# Substitutions in an antibody Fv against an MmyB-like regulator

The target is an MmyB-like transcription regulator ligand binding domain-containing protein from Enterobacterales.

Target sequence: MVDVLDPHPAFVRRANMDIVYWNPAAQSLIVDWAALPPADRNSLKLMFISEAYQQRIHGWEEAARHTLSAFRASYAASNQAQEFEVVIEDLLARSAGFRTLWNYHDVGKIGAGNKTLIDVEGRMQTYTFTSLQIEQAPGMHLIFYLAH

Starting Fv, with VH and VL each numbered sequentially: VH: DVQLQESGPSLVKPSQTLSLTCSVTGDSVTDGFWSWIRKFPGNRLEYMGFVSFLGKAYYNPSLKSRISITRDTSKNQYYLDLNSVTTEDTATYYCANIDRGYWGQGTLVTVSA VL: DIVLTQSPATLSVTPGNSVSLSCRASQSVRNGVHWYQQKSHESPRLLIKYASELMSGIPSRFSGSGSGTDFTLSINSVETEDFGMYFCQQVNYDPVTFGGGTKLEIK

Structure prediction before any mutation:
């Protein structure tokens, strides 16, 4: 499934945002997930721990707030809180920015899933990303990016 | 209204353990991040660490070998233990939930023979 | 550690005049600076979050600006209750650090 979406960046993640699988386009656009320690293959950790990734995101704080809000909503809805709490505890140990934003209350709407990235030539490209639930694997989501 | 109040000794001898209590009213120590911060003579502030809503503590690396922060949810209190103090640990100690803007009034602890 | 340098160390002002207090970070902290007021024998009071977000209950004569490394707290028309110490804090990088403070005193 994910490979047939190439050249559109696509990956599969758990509700706690652990990355399970990714295609070559996602590896090129986002990060070489295989080069990361398995415990760091997580969208929320990438957002708060990778300075290289943060510098590639136009409007990082807004993107971080939206990612954190989605994580918190899934945490509140989950019957497997321990899988989320392992991620939270790691981030509390490693990121002052995560601790500070944890209680940030923005009543504004969660964005339409847009992210603007800066390529190697310094050009900005905005993507709409979509999250689809995988019916045969409850608690798993397919994420894919479409360029504007 | 949320109130934080520090309590403990005002004088501690070198090499002993400094132990402080923060009593919280109007909010629960099971929610948010509950910190200890100290102000040295000369007004330098140092963030010491916190205990999270999950009950795990996190410390400034400069203090990690000497510091312990714990909580008692039944008393709605959290605690600071700072081991092997020296005169350089003389400071005003604050309990705080800085993300919510809550601070105690502070307690001066002098380390002196 | 990220060093926050506050200037001036002391600022003497006649009530009614406006002042600006500076906080400079040793490296970029984006907008991750908070400002506190501490009067003698009182606890710190959070005034501004994230460089410019005024806390509820803080008079509108207080404002904040800046990003990256240079941050400013402004007090328009200083009142007598404003005298005391002012600290900046960076919140984006461990360990969390504070500036050395600016004392605001009556001229």
């Amino acid at each position: 499934m994910v490979d047939v979406l190439d050249p559109h960046p696509a990956f599969v993640r758990r509700a706690n945002m652990d990355i399970v699988y990714w295609n070559p386009a996602a590896q090129s656009l986002i990060v070489d997930w295989a080069a990361l320690p398995p415990a760091d293959r997580n969208s929320l950790k990438l957002m708060f721990i990778s300075e290289a990734y943060q510098q590639r995101i136009h409007g990082w704080e807004e993107a971080a707030r939206h990612t954190l809000s989605a994580f918190r909503a899934s945490y509140a809805a989950s019957n497997q809180a321990q899988e989320f709490e392992v991620v939270i505890e790691d981030l509390l140990a490693r990121s002052a920015g995560f601790r500070t934003l944890w209680n940030y209350h923005d009543v504004g709407k969660i964005g339409a899933g847009n992210k603007t990235l800066i390529d190697v030539e310094g050009r900005m490209q905005t993507y709409t990303f979509t999250s689809l639930q995988i019916e045969q694997a409850p608690g798993m989501h397919l994420i894919f990016y479409l360029a504007h | 209204d949320v109130q934080l109040q520090e309590s403990g000794p005002s004088l501690v001898k070198p090499s002993q353990t400094l132990s402080l209590t923060c009593s919280v009213t109007g909010d629960s120590v099971t929610d948010g991040f509950w910190s200890w911060i100290r102000k040295f003579p000369g007004n330098r502030l140092e963030y010491m660490g916190f205990v999270s809503f999950l009950g795990k503590a996190y410390y400034n690396p400069s203090l990690k070998s000497r510091i312990s922060i714990t909580r008692d949810t039944s008393k709605n209190q959290y605690y600071l233990d700072l081991n092997s103090v020296t005169t350089e640990d003389t400071a005003t100690y604050y309990c705080a939930n800085i993300d919510r803007g809550y601070w105690g009034q502070g307690t001066l602890v002098t380390v002196s023979a | 550690d990220i060093v926050l340098t506050q200037s001036p160390a002391t600022l003497s002002v006649t009530p009614g005049n406006s002042v600006s207090l500076s906080c400079r970070a040793s490296q970029s902290v984006r907008n991750g600076v908070h400002w506190y007021q501490q009067k003698s024998h009182e606890s710190p009071r959070l005034l501004i979050k994230y460089a410019s977000e005024l806390m509820s209950g803080i008079p509108s004569r207080f404002s904040g600006s800046g990003s990256g490394t240079d941050f400013t707290l402004s007090i328009n028309s200083v009142e007598t209750e404003d005298f005391g110490m002012y600290f900046c804090q960076q919140v984006n990088y461990d360990p969390v650090t504070f500036g050395g403070g600016t004392k605001l005193e009556i001229k």

All structures and binding outcomes here are computed predictions, not measurements.

## Trial 1: Tyrosine in place of VH Phe33

In the starting design, our first reference, Phe33 of CDR-H1 rests against target Leu92, Arg99 and Trp102. The predicted change in binding with tyrosine is a decrease.

Tyrosine hydrogen-bonds to the Arg99 backbone and meets target Asn103, but leaves Leu92 and Trp102. These gains, and others in CDR-H3, apparently do not repay the cost of accommodating a longer, more polar side chain.

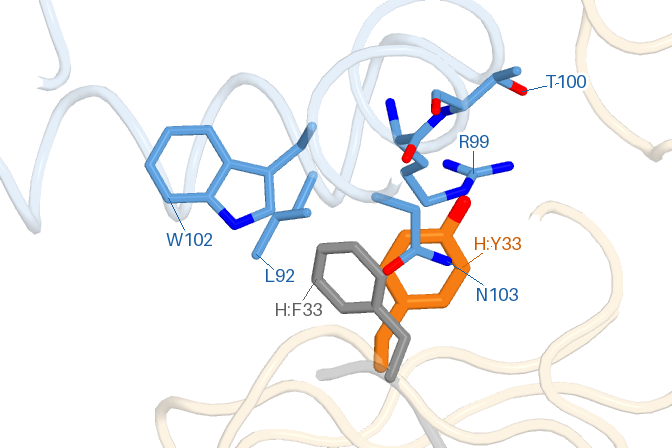
Tyrosine (orange) in place of VH Phe33 (gray), with target Leu92, Arg99, Trp102 and Asn103 (blue). These views use one predicted model apiece and draw its polar contacts as dashes; the discussion ignores those that don't recur across predictions.

## Trial 2: Tyrosine in place of VH Phe53

Phe53 of CDR-H2 lies against target Trp102. With tyrosine, the modelled interaction suffers greatly.

The variant cannot be placed reliably, so no contacts explain this. Burying a hydroxyl against a hydrophobic surface may be the problem.

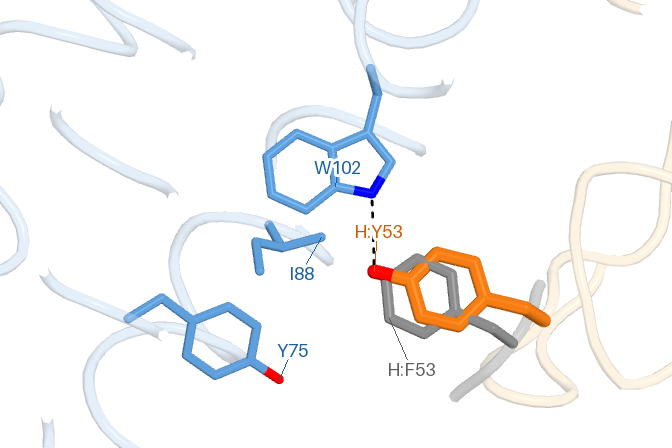
Tyrosine in place of VH Phe53, with target Tyr75, Ile88 and Trp102.

## Trial 3: Serine in place of VL Arg30

Arg30 of CDR-L1 hydrogen-bonds to target Gln54 and leans on Trp60. According to the prediction, the serine variant binds worse than the reference.

Serine makes no lasting contact, probably because it is too short to reach either residue.

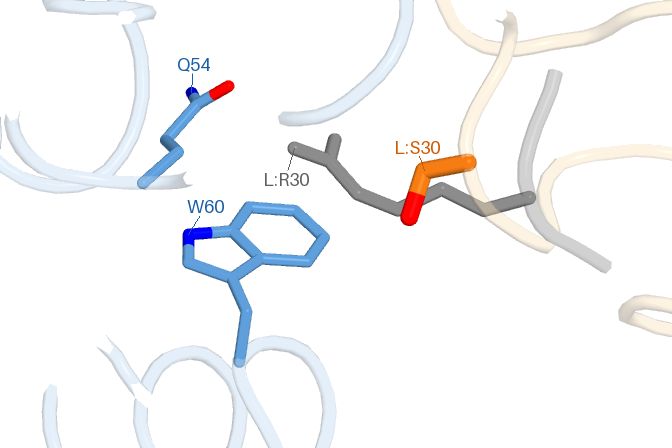
Serine in place of VL Arg30, with target Gln54 and Trp60.

## Trial 4: Valine in place of VH Phe33

A small branched side chain replaces the ring that touches target Leu92, Arg99 and Trp102. This variant is expected to bind about as avidly as the reference, which stays unchanged.

Valine keeps Arg99 and adds packing and a backbone hydrogen bond with target Asn103. VH Phe50 and Phe53 pick up Leu92 as VH Tyr58 releases it, so neighbours may compensate for the missing ring.

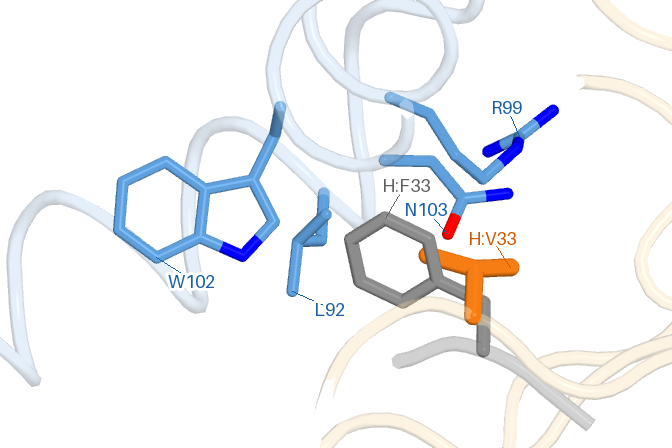
Valine in place of VH Phe33, with target Leu92, Arg99, Trp102 and Asn103.

## Trial 5: Isoleucine in place of VH Phe33, phenylalanine in place of VH Leu54, asparagine in place of VL Tyr93

Phe33 contacts target Leu92, Arg99 and Trp102, while Leu54 of CDR-H2 meets Glu85, Ile88 and Glu89. Tyr93 of CDR-L3 only grazes target Glu51 and Ala96. Together, the substitutions hurt predicted binding badly.

Isoleucine behaves like the earlier valine, phenylalanine adds Leu92, and asparagine remains peripheral. These contacts do not explain the loss, and no single substitution can be blamed.

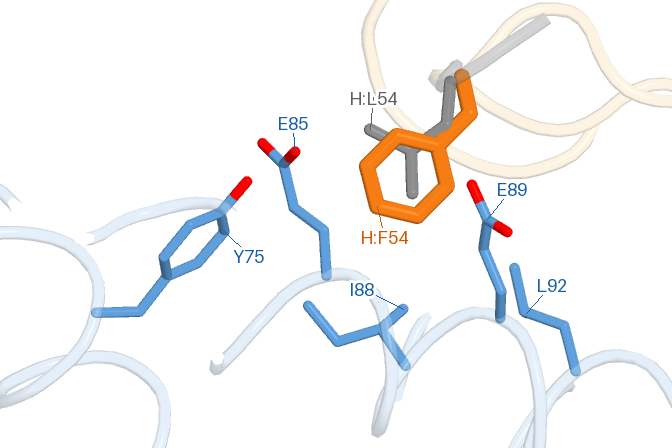
Phenylalanine in place of VH Leu54, with target Glu85, Ile88, Glu89 and Leu92.

## Trial 6: Aspartate in place of VH Tyr58

Tyr58 of CDR-H2 covers Leu92 and Ala93 on a target helix. The computed effect of aspartate is a large drop in binding.

Aspartate merely brushes Ala93. A short, charged group is probably poor cover for this nonpolar patch, and new contacts from VH Lys56 and Asp99 do not compensate.

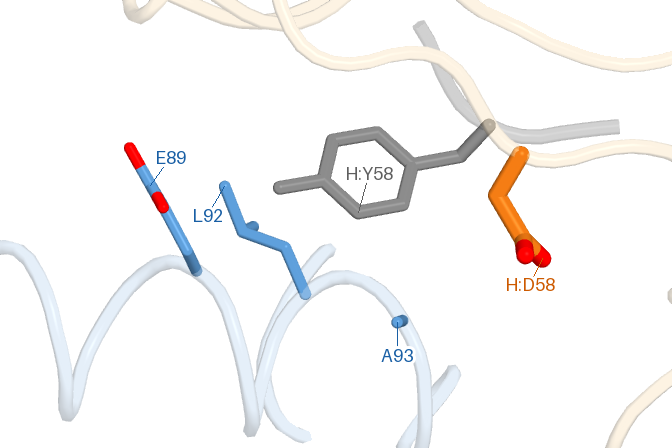
Aspartate in place of VH Tyr58, with target Glu89, Leu92 and Ala93.

## Trial 7: Arginine in place of VH Gly32

Gly32 of CDR-H1 scarcely reaches target Asn103. With arginine, the predicted interaction is essentially unaffected, and glycine stays.

Arginine finds no stable partner on the target, which likely explains why its size and charge matter little.

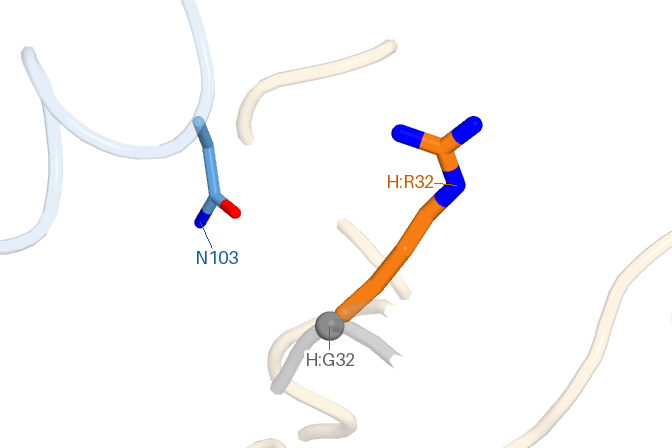
Arginine in place of VH Gly32, with target Asn103.

## Trial 8: Tryptophan in place of VH Phe53, tyrosine in place of VL Arg30, leucine in place of VL Tyr50

Phe53 touches target Trp102, and Arg30 engages target Gln54 and Trp60. Tyr50 of CDR-L2 spans target Thr100, Leu101 and Tyr104. The prediction has this variant binding better, and it becomes the reference.

Tryptophan keeps Trp102 and adds target Ile88 and Leu92. Tyrosine sits against target Trp60 and Glu61, while leucine retains only Tyr104. VL Asn31 trades its hydrogen bond to Glu61 for packing. Broader aromatic coverage may drive the gain, though the three contributions cannot be separated.

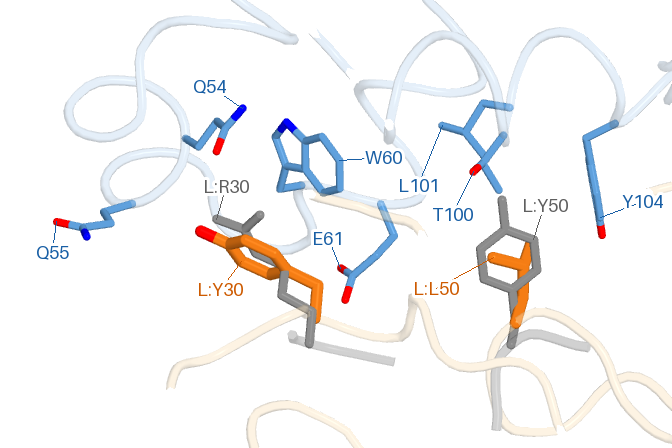
Leucine in place of VL Tyr50 and tyrosine in place of VL Arg30, with target Gln54, Trp60, Glu61, Thr100, Leu101 and Tyr104.

## Trial 9: Threonine in place of VL His34, serine in place of VL Tyr93, tyrosine in place of VL Asp94

His34 of CDR-L1 skims target Thr100, and Tyr93 now rests on target Glu51. Asp94 of CDR-L3 touches target Ala96 and forms a salt bridge with Arg99. This variant is expected to bind far less avidly than the reference.

No dependable bound structure emerges. Losing the salt bridge is a plausible cause, but either of the other substitutions could contribute.

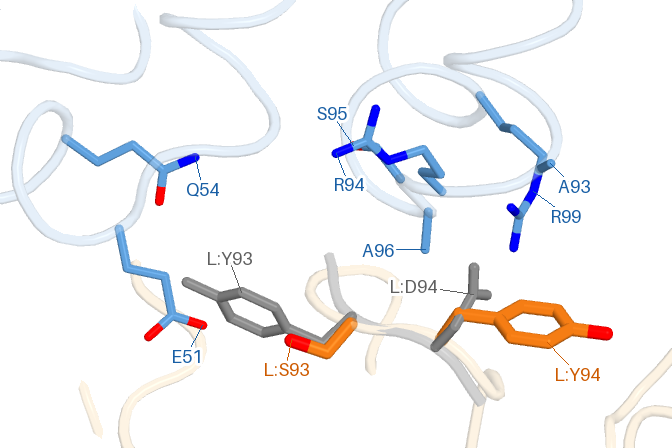
Tyrosine in place of VL Asp94 and serine in place of VL Tyr93, overlaid on the reference pose, with target Glu51, Ala96 and Arg99.

## Trial 10: Leucine in place of VH Phe33

Phe33 still meets target Leu92, Arg99 and Trp102. Leucine neither helps nor hurts computed binding appreciably, and is not kept.

It touches only Arg99. VH Asp99 gains target Thr100, while VL Asp94 loses target Ala96. As with valine, the ring appears dispensable.

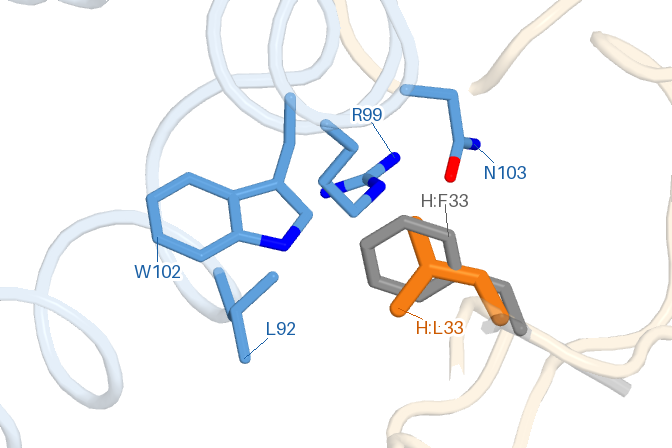
Leucine in place of VH Phe33, with target Leu92, Arg99, Trp102 and Asn103.

## Trial 11: Asparagine in place of VH Phe33

A small amide replaces the ring beside target Leu92, Arg99 and Trp102. The predicted change in binding is an increase, and asparagine joins the reference.

Asparagine hardly contacts Leu92 and Arg99. However, VH Arg100 gains a hydrogen bond to target Asn103, and the backbones of VL Val91 and target Gly97 form another. The benefit may be indirect: a small polar residue could let other loops settle in a way that valine and leucine do not.

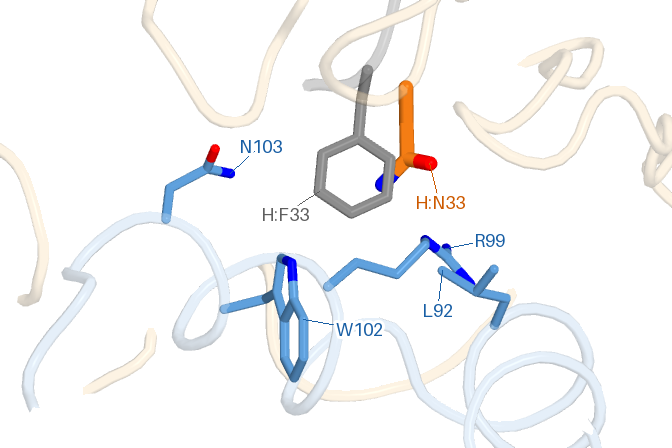
Asparagine in place of VH Phe33, with target Leu92, Arg99, Trp102 and Asn103.

## Trial 12: Aspartate in place of VL Tyr93

In this reference, Tyr93 lies against target Glu51 and hydrogen-bonds to Gln54. With aspartate, the modelled interaction suffers.

Aspartate only grazes target Ala96. Both hydrogen bonds gained in the previous trial disappear, although VH Asp99 forms one to target Asn103. The likely costs are shorter reach and a negative charge near Glu51.

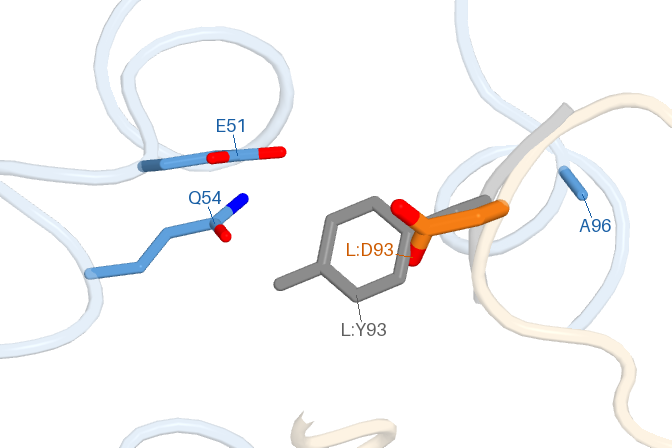
Aspartate in place of VL Tyr93, with target Glu51, Gln54 and Ala96.

## Trial 13: Phenylalanine in place of VL Gly32

Gly32 of CDR-L1 has no consistent target contact. According to the prediction, the phenylalanine variant binds better than the reference, and it is carried forward.

The ring nestles against target Trp60, Gly97, Thr100 and Leu101, probably filling a vacant, largely hydrophobic space. Nearby, VL Tyr93 moves its hydrogen bond from target Gln54 to Glu51, and VL Asn31 releases target Glu61.

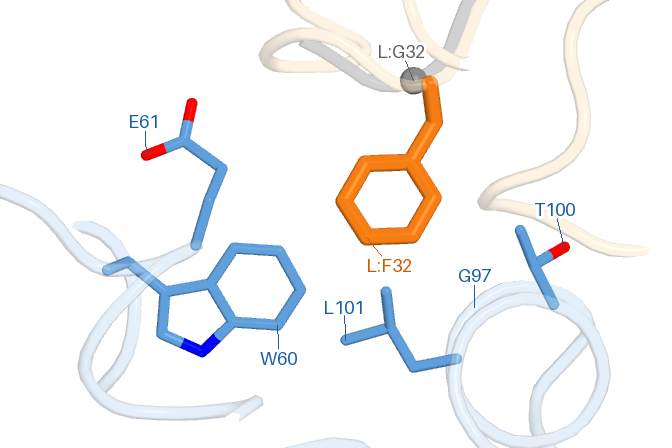
Phenylalanine in place of VL Gly32, with target Trp60, Gly97, Thr100 and Leu101.

## Trial 14: Glutamine in place of VL Leu50

Leu50 touches target Tyr104. The glutamine variant is expected to bind about as avidly as the reference, so leucine stays.

Glutamine preserves that contact, and VL Phe32 adds target Glu61. This position seems tolerant of polarity as long as the side chain reaches Tyr104.

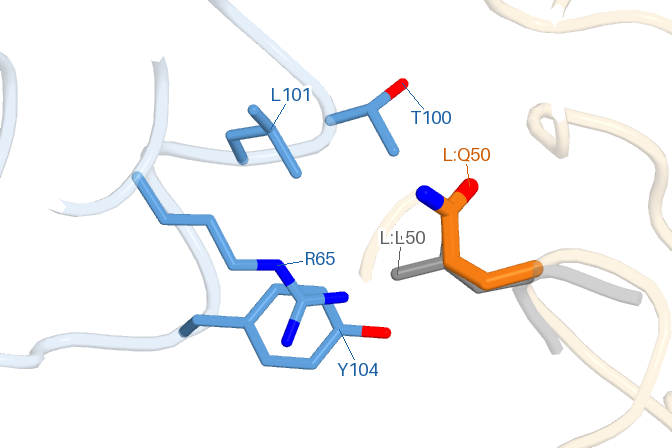
Glutamine in place of VL Leu50, with target Arg65, Thr100, Leu101 and Tyr104.

## Trial 15: Phenylalanine in place of VL Tyr30

Tyr30 sits against target Trp60 and Glu61. Removing its hydroxyl does little to help or hurt predicted binding, and tyrosine is retained.

Phenylalanine keeps Trp60 and exchanges Glu61 for target Gln54, while VL Tyr93 loses its hydrogen bond to target Glu51. Reaching Trp60 may be what counts, since arginine and both rings manage it and serine does not.

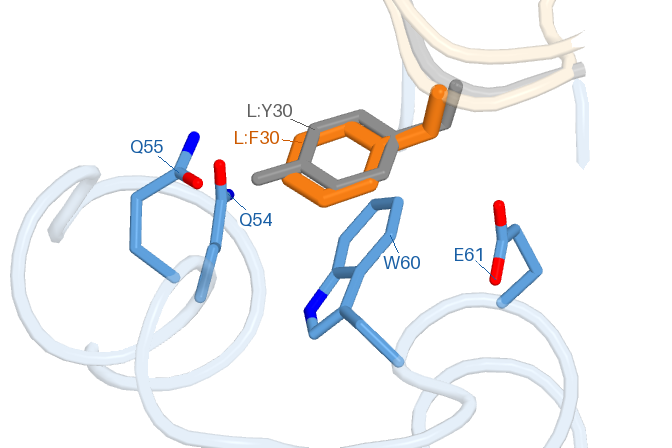
Phenylalanine in place of VL Tyr30, with target Gln54, Trp60 and Glu61.

## The final design

The best design comes from trial 13 and has a confidently modelled interface, with far better predicted binding than the start. It carries VH Asn33 and Trp53, plus VL Tyr30, Phe32 and Leu50.

Final sequence: VH: DVQLQESGPSLVKPSQTLSLTCSVTGDSVTDGNWSWIRKFPGNRLEYMGFVSWLGKAYYNPSLKSRISITRDTSKNQYYLDLNSVTTEDTATYYCANIDRGYWGQGTLVTVSA VL: DIVLTQSPATLSVTPGNSVSLSCRASQSVYNFVHWYQQKSHESPRLLIKLASELMSGIPSRFSGSGSGTDFTLSINSVETEDFGMYFCQQVNYDPVTFGGGTKLEIK

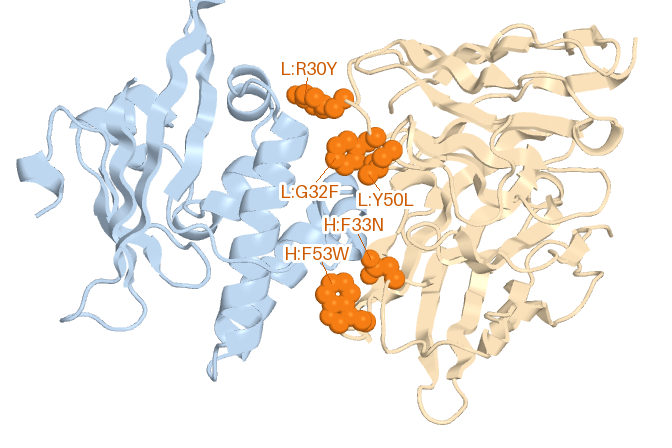
The final complex, with the target pale blue, the binder pale orange and the substituted side chains as orange spheres.

## What this target wants from a binder

The predictions favor large hydrophobic side chains on two patches of this mostly helical site. VH Trp53 and Tyr58 together cover target Ile88, Leu92, Ala93 and Trp102. VL Phe32 fits between target Trp60 and Leu101, with a long or aromatic residue at VL position 30 also reaching Trp60.

Around these patches, the favored design keeps salt bridges from VL Asp94 to target Arg99 and from VL Glu53 to target Arg65, though neither is tested alone. VL Tyr93 engages target Glu51, the CDR-L3 backbone bonds to target Gly97 and Thr100, and CDR-H3 bonds to target Asn103. Small, polar asparagine does best among the residues tried at VH position 33, while VL position 50 accepts leucine or glutamine.

The predictions argue against tyrosine at VH positions 33 and 53, serine at VL position 30, and aspartate in place of VH Tyr58 or VL Tyr93.